Interviewer: The target is mevalonate kinase from an unclassified Candidatus Bathyarchaeota organism, with this sequence: MSVTASAPAKVILLGEHFVVYGEPAIACAIDLRARVKVSESSDAIYVKSLNFNLEQVFHEGVENVEGAAYRKLKPVYIAARETLKKLNVDTGLKVYVDSEIPVASGLGSSAAVAAATVKAVSTLIGEDLGLEEVRKIAVESERYVHRNPSGIDPTISTYGGMIIYSKKTGVRKLNVREKLSLIIGDTGIQRSTGEQIKLVEGIARDYPEIFNYISKAARKLVLKASSDLERGDLTSFGRLMNVNHGLLSAVGVSCLKLEELIYTARKAGALGAKLTGGGGGGCMVAIATPERKVAVAEGLRSLGVNVYTTEVTYEGVRVE

The starting minibinder is: RGSSFWVKPSPSLTLEEIEEIFEEANKLKEDPDMTEEQLKEFFEKNSFEIFSEAEGGTYLVEL

Here is the predicted structure of the unmutated complex.
């Protein structure tokens, strides 16, 4: 009949941008979920996204279709198609996307939708793909969105939880015993991650020795912060979030609206606050004690932005 | 390809040693004939325990 699956959003807590240069980053899943509903159809794969308010019919072997709907929905089609190929099934599908995750916000919407699509399709067909297979197919889908070799987004979407990632060692789980509540403020400003990466490249090229020191400082703070998380020392972790933001600002990926939100969160009592993702817009993330989290969230809302109060989740992709 | 497994380093390994072992593993993975069993053997020789599921291991290894 039909199957609905969901997968969580992602937040980078520390180390973005510097991770491009081989240093570690910490990321987590948050309880803001993409939902995908699938049913069988006769011949083609139909995709509709309520989030984009777009729809597209995809036919196997038809390429180079122009238009925003095709480009934006193709990754969902690829996730569905690759799942059917893995299962040796030839059928049409109706795929409906309804996500709580704001698109183009740096919170991993495309990877979450991809993972949920794979899980929904495989379950509809009656096969139980393991989490690793779901992750691998989600990675294939992501190649059409990003030429990104990292495994952060698909891993978070599939497995949930919290990870430390580097190009050298790949993904390592972090075992965090305390629940971690996050407050996320969305600037409403969209900037491409590629544009922000190029800004950092300029600093690295023009000031290589200075950039190396900044990058190594980012390495040190991420490693210290991973230890803080595993010990439950959120005060130290929050202070290191603030240091990390300073390093990101130094390499040019902050902006006035981000600074306004971050400063407001800190003034309202956040333990730490920083931009998350590519920067130049997008989102910031704060952590706070239970006593302060309402004040932090209300402070951010007073600036007229969307605010999400959420928690780290250890539940990855699942059938609903 | 597309195989994967989880590993857990011995508590005696430093982060630097773990990174060095992974850098060597990454070079081994460049060989298209490298098998999952050979890669598991490499990690075992370097003081890692192998797990087929995430429950026991800490690092995800892809081949």
């Amino acid at each position: 009949m039909s199957v609905t699956a969901s997968a969580p959003a992602k937040v980078i807590l520390l180390g973005e941008h510097f991770v491009v240069y081989g240093e570690p980053a910490i990321a987590c899943a948050i309880d803001l979920r993409a939902r995908v509903k699938v049913s069988e159809s006769s011949d083609a794969i139909y995709v509709k996204s309520l989030n984009f308010n777009l729809e597209q019919v995809f036919h196997e072997g038809v390429e180079n279709v122009e238009g925003a709907a095709y480009r934006k929905l193709k990754p969902v089609y690829i996730a569905a198609r690759e799942t059917l190929k893995k299962l040796n099934v030839d059928t049409g599908l109706k795929v409906y996307v309804d996500s709580e995750i704001p698109v183009a916000s740096g919170l991993g919407s495309s990877a979450a939708v991809a993972a949920a699509t794979v899980k929904a399709v495989s379950t509809l067909i009656g096969e139980d793909l393991g989490l690793e297979e779901v992750r691998k197919i989600a990675v294939e889908s992501e190649r059409y969105v990003h030429r990104n070799p990292s495994g952060i987004d698909p891993t978070i979407s599939t497995y949930g939880g919290m990870i430390i990632y580097s190009k050298k060692t790949g993904v390592r789980k972090l075992n965090v015993r305390e629940k971690l509540s996050l407050i996320i403020g969305d600037t409403g400003i969209q900037r491409s991650t590629g544009e922000q990466i190029k800004l950092v490249e300029g600093i690295a090229r023009d000031y290589p020795e200075i950039f190396n020191y900044i990058s190594k400082a980012a390495r040190k703070l991420v490693l210290k912060a991973s230890s803080d998380l595993e010990r439950g020392d959120l005060t130290s972790f929050g202070r290191l979030m603030n240091v990390n933001h300073g390093l990101l600002s130094a390499v040019g990926v902050s902006c006035l609206k981000l600074e306004e939100l971050i400063y407001t969160a800190r003034k309202a009592g956040a333990l730490g606050a920083k931009l998350t993702g590519g920067g130049g817009g997008g989102c910031m993330v704060a952590i706070a004690t239970p006593e302060r989290k309402v004040a932090v969230a209300e402070g951010l809302r007073s600036l007229g932005v969307n605010v999400y109060t959420t928690e780290v989740t250890y539940e990855g992709v699942r059938v609903e | 390809r597309g195989s994967s497994f989880w590993v857990k380093p011995s508590p005696s390994l430093t982060l630097e040693e773990i990174e060095e072992i992974f850098e060597e593993a990454n070079k081994l993975k460049e060989d298209p004939d490298m098998t999952e069993e050979q890669l598991k053997e490499f990690f075992e020789k370097n003081s890692f325990e192998i797990f087929s599921e995430a429950e026991g291991g800490t690092y995800l290894v892809e081949l």

Designer: Every structure here is predicted, and every effect on binding is computed from those modelled complexes rather than measured.

Interviewer: The first variant is F22→D. In the binder's first helix, F22 rests against the target's T169. What happens with aspartate there?

Designer: It is a far poorer predicted binder than the starting design, which stays the running best. The variant cannot be placed reliably on the target. A short, charged side chain probably cannot replace the nonpolar surface that the ring offers T169.

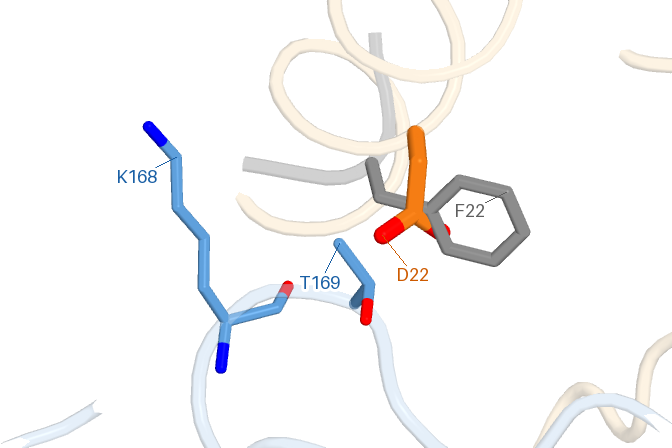
F22→D near target K168 and T169, with the old side chain gray, the new one orange and the target's residues blue. Throughout, dashed lines are the polar contacts of just the one model drawn; the text goes by what most predictions agree on, which may be fewer bonds.

Interviewer: Next is E19→L/F22→Y. Binder E19, in the same helix, forms a salt bridge with target R219, while F22 meets T169. How does the pair fare?

Designer: It scores far below the running best, with no dependable binding arrangement. Leucine cannot make the salt bridge, and tyrosine adds a hydroxyl that may not fit. Either could be responsible, since the substitutions come together.

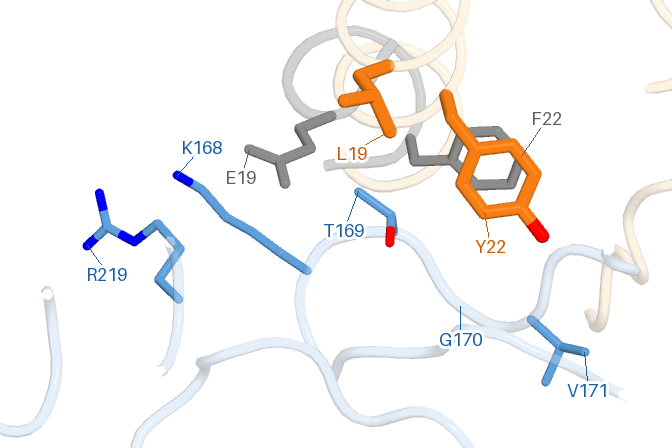
E19→L/F22→Y, with target K168, T169, G170, V171 and R219.

Interviewer: Y59, on the binder's third strand, lies against target T169 and R172 and hydrogen-bonds to that arginine. What about Y59→H?

Designer: That makes a much poorer predicted binder, and its position on the target is uncertain. Histidine is still aromatic, but its smaller, more polar ring may be unable to cover both target residues.

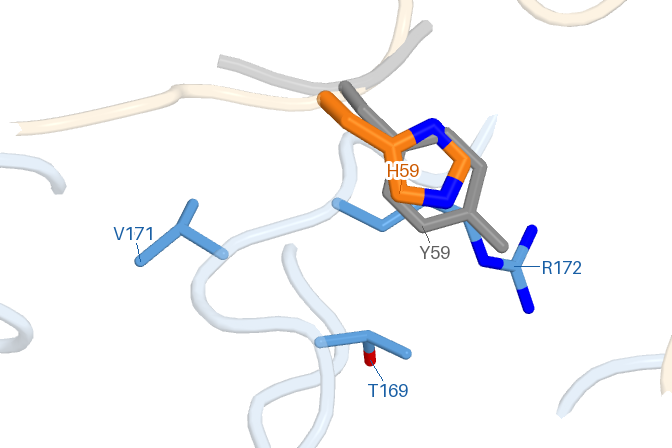
Y59→H beside target T169, V171 and R172.

Interviewer: In K8→L/E62→D, binder K8 on the first strand has no consistent target contact. E62, on the third strand, forms a salt bridge with target R135 but sits near the target's negatively charged E132. What is the result?

Designer: This variant scores above the starting design and becomes the running best, so both substitutions carry forward. L8 has no consistent contact either, and D62 keeps both charged neighbours. Elsewhere, binder G57 now bonds to target K173 backbone to backbone, while binder W6 loses its packing against K173 and A54 its hydrogen bond to it. The binder may settle slightly differently, but the contacts do not show which substitution helps.

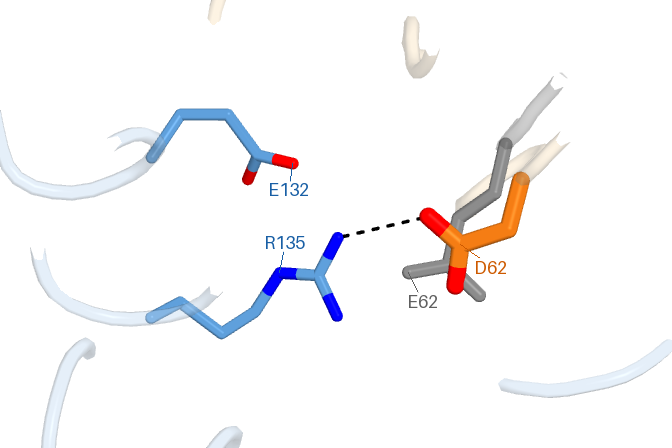
E62→D with target E132 and R135.

Interviewer: What does E19→G do to the helix residue that pairs with target R219?

Designer: The variant falls far below the running best, and no trustworthy complex emerges. Glycine gives up the salt bridge and tends to loosen helices, so the cost could come from charge, helix stability or both.

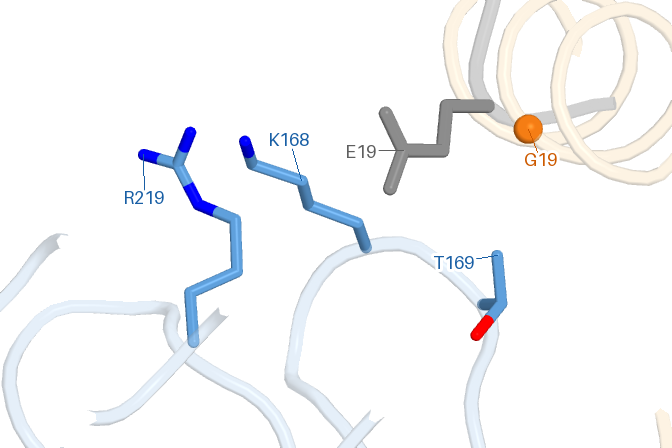
E19→G near target K168, T169 and R219.

Interviewer: And F22→L, at the binder ring that leans on target T169?

Designer: Leucine gives a far poorer predicted binder, again without a reliable placement. Since both aspartate and leucine fare badly here, being nonpolar seems insufficient. The size and flat shape of phenylalanine probably matter, either against T169 or within the binder's own fold.

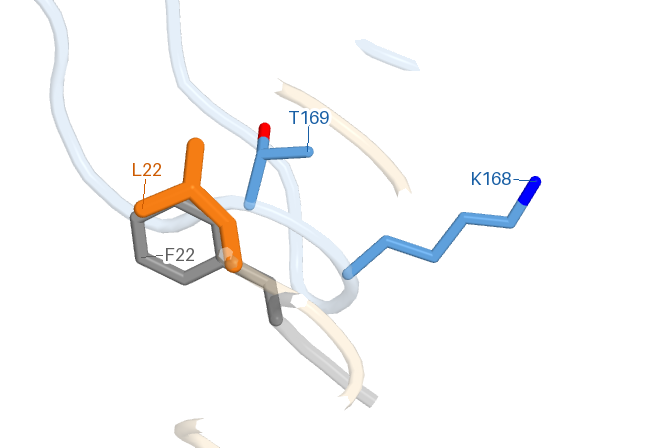
F22→L beside target K168 and T169.

Interviewer: Now E19→L/L60→Y. Binder E19 pairs with target R219. L60, on the third strand, rests against target R135 and shares a backbone hydrogen bond with V171. How does that score?

Designer: Far below the running best. L19 touches target T169, and Y60 keeps the backbone bond, contacts R135 and V171, and hydrogen-bonds to R135. Binder W6 and E53 gain contacts too. However, the salt bridge to R219 disappears, as does the one from binder D62 to R135. The new contacts apparently fail to make up for what is disturbed, though neither substitution can be blamed alone.

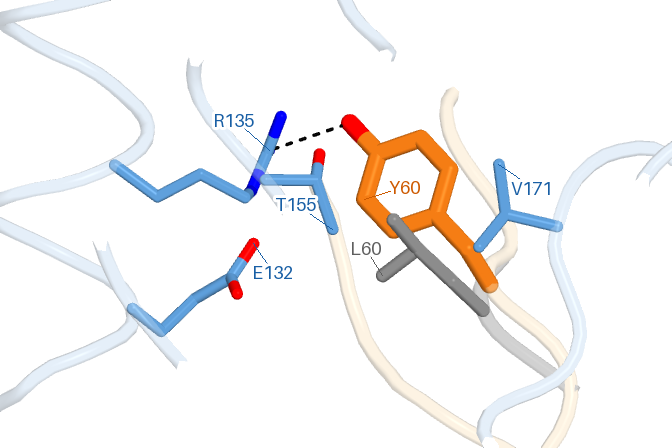
L60→Y among target E132, R135, T155 and V171.

Interviewer: In the running best, S4 on the first strand hydrogen-bonds to target E132. What comes of S4→A?

Designer: It scores about level with the running best, so serine stays. Alanine lies against E132 without the hydrogen bond. That bond probably contributes little, perhaps because water can satisfy the glutamate just as well.

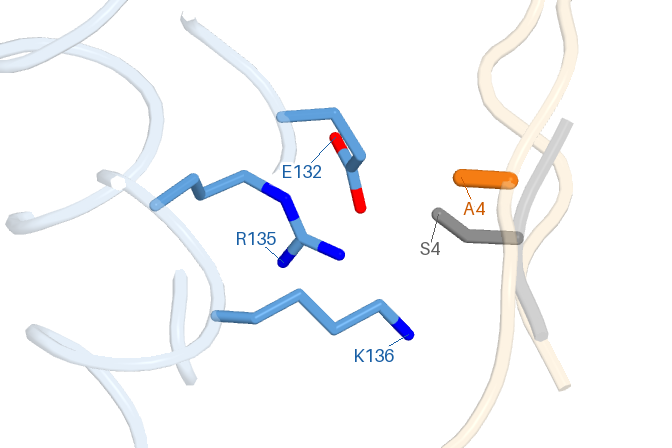
S4→A near target E132, R135 and K136.

Interviewer: Y59→R changes the binder tyrosine that covers target T169 and R172. Where does that land?

Designer: It is a much poorer predicted binder, with no well-defined position on the target. A positive charge beside R172 may be repelled. Histidine also does badly here, though, so the simpler inference is that this spot favors tyrosine's broad ring.

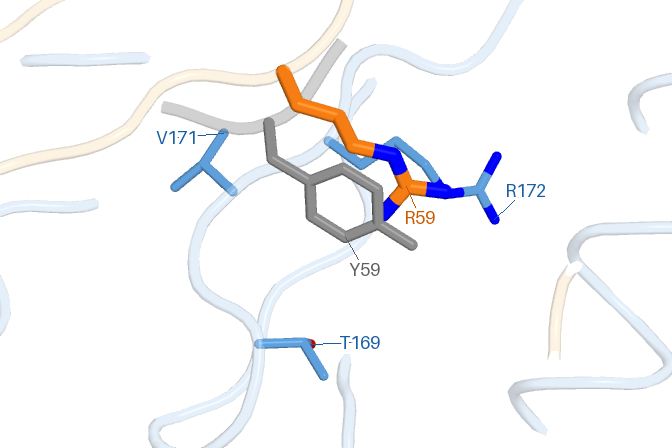
Y59→R with target T169, V171 and R172.

Interviewer: Binder G56 sits in the loop before the third strand and only grazes target K173 and N175. What does G56→P do?

Designer: Proline makes a better predicted binder and joins K8→L/E62→D in the running best. P56 nestles against N175. Binder W6 gains a hydrogen bond to target E132 and contact with T155, and binder E53 gains a hydrogen bond to the backbone of target L131. Proline restricts backbone motion, so it may hold the loop in a shape that seats the neighbouring residues better.

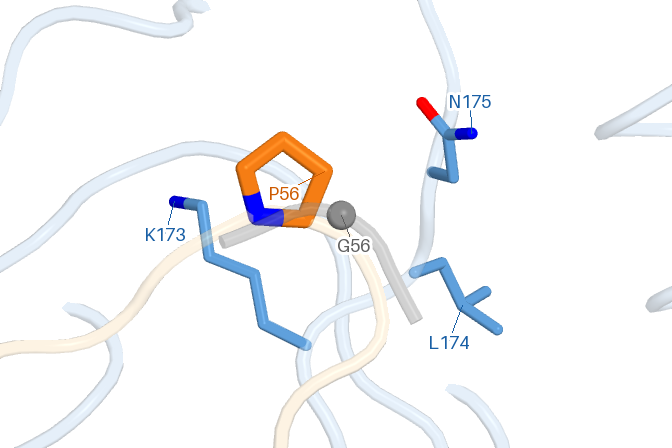
G56→P beside target K173, L174 and N175.

Interviewer: How about L60→R, where the binder's leucine meets target R135 and its backbone bonds to V171?

Designer: That scores far below the running best. R60 keeps the backbone bond, contacts R135 and V171, and adds a hydrogen bond to target T155, but it brings a positive charge close to R135. Binder G2 also loses its hydrogen bond to target K136. Repulsion probably outweighs the added bond, whereas leucine can lie along the arginine's nonpolar stem without that cost.

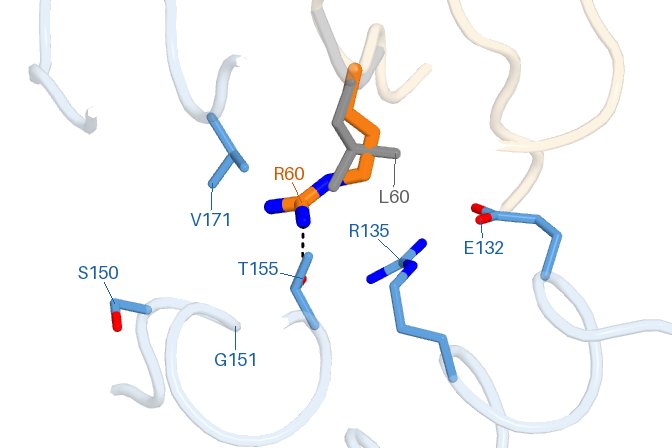
L60→R among target residues including E132, R135, T155 and V171.

Interviewer: Consider L15→A/E53→R. Binder L15, in the first helix, touches target L223. E53, in a binder loop, lies against target L131 and Y159 and hydrogen-bonds to the L131 backbone. What follows?

Designer: The result is a far poorer predicted binder. Neither new residue keeps a consistent target contact. Binder W6 also loses its bond to E132 and its contact with T155, and binder A54 its backbone hydrogen bond to Y159. Alanine is probably too short to reach L223, and arginine's side chain cannot accept a hydrogen bond as glutamate's does. Their separate costs are unknown.

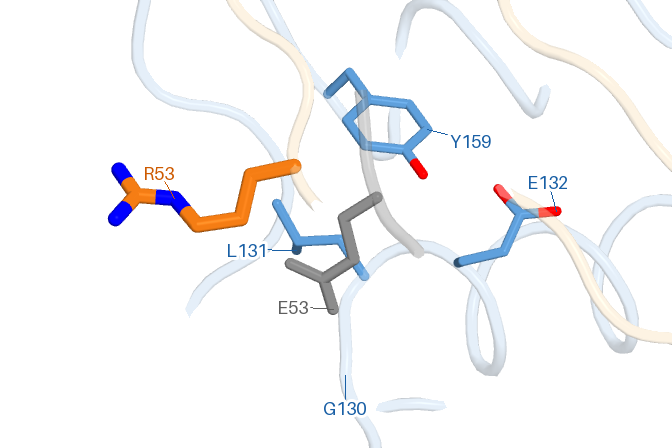
E53→R near target G130, L131, E132 and Y159.

Interviewer: Binder D62 pairs with target R135 while sitting near E132. What is the effect of D62→Q?

Designer: The score is essentially unchanged, and the running best keeps aspartate. Glutamine only brushes R135. Removing the charge ends both an attraction and a repulsion, which may roughly cancel.

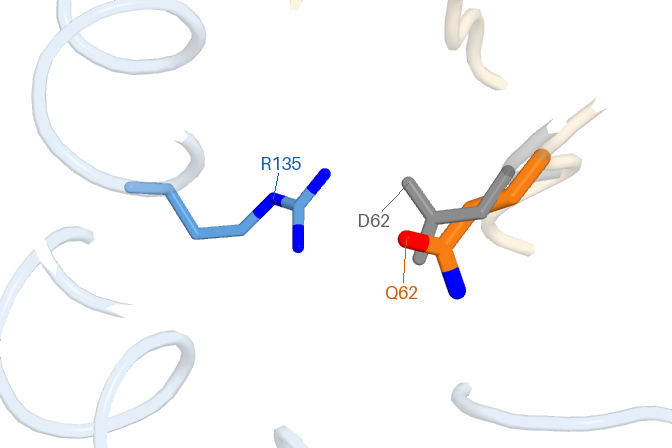
D62→Q beside target R135.

Interviewer: In S52→M/Y59→R, the binder's loop residue S52 has only a glancing contact with target E132, and Y59 covers T169 and R172. How does this variant do?

Designer: It scores far below the running best and has no reliable modelled placement. Y59→R alone is very damaging in the earlier variant and could explain this, so little can be said about methionine.

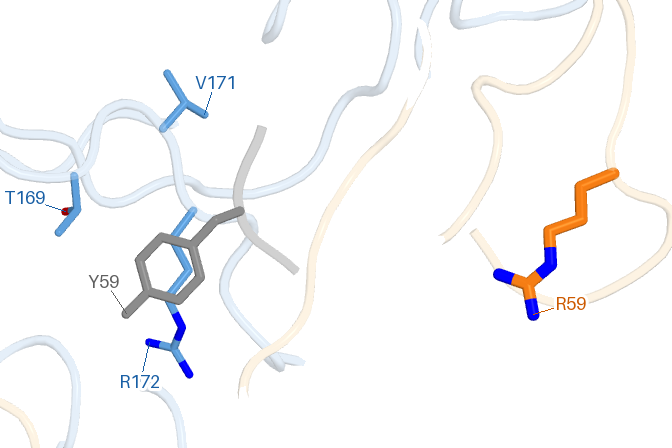
Y59→R, with the variant laid onto the earlier design's pose, near target T169, V171 and R172.

Interviewer: Which design is best overall?

Designer: The one carrying K8→L/G56→P/E62→D. It is a far better predicted binder than the start, and its interface is modelled with confidence. Its sequence is: RGSSFWVLPSPSLTLEEIEEIFEEANKLKEDPDMTEEQLKEFFEKNSFEIFSEAEPGTYLVDL

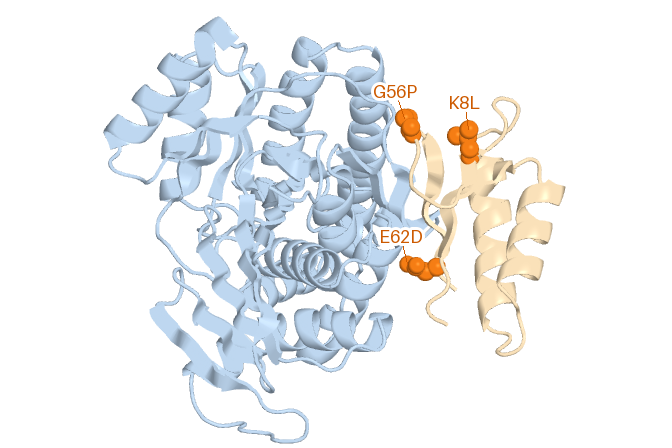
The whole final complex, with the target pale blue, the binder pale orange and the side chains of K8→L/G56→P/E62→D as orange spheres.

Interviewer: So what does this target want from a binder?

Designer: The predictions favor a strand whose backbone pairs with target V171 and K173, here through binder G57, T58 and L60. Along it, they favor tyrosine at 59 against target T169 and R172, and uncharged leucine at 60 beside R135. From the binder's helix, they favor phenylalanine at 22 against T169 and glutamate at 19 facing R219.

In the binder's loop, proline at 56 is preferred to glycine. Binder L15 against target L223 and binder E53 against L131 and Y159 look worth keeping, though they are only changed together. Binder W6 reaches target E132, T155 and Y159, but no substitution tests it. Binder positions 4 and 62 tolerate alanine and glutamine respectively.

The predictions disfavor arginine at 59 or 60, close to the target's own arginines, along with smaller replacements for the rings at 22 and 59 and glycine at 19. They also suggest that an added hydrogen bond is a poor trade when it disturbs the surrounding packing or charge pairing.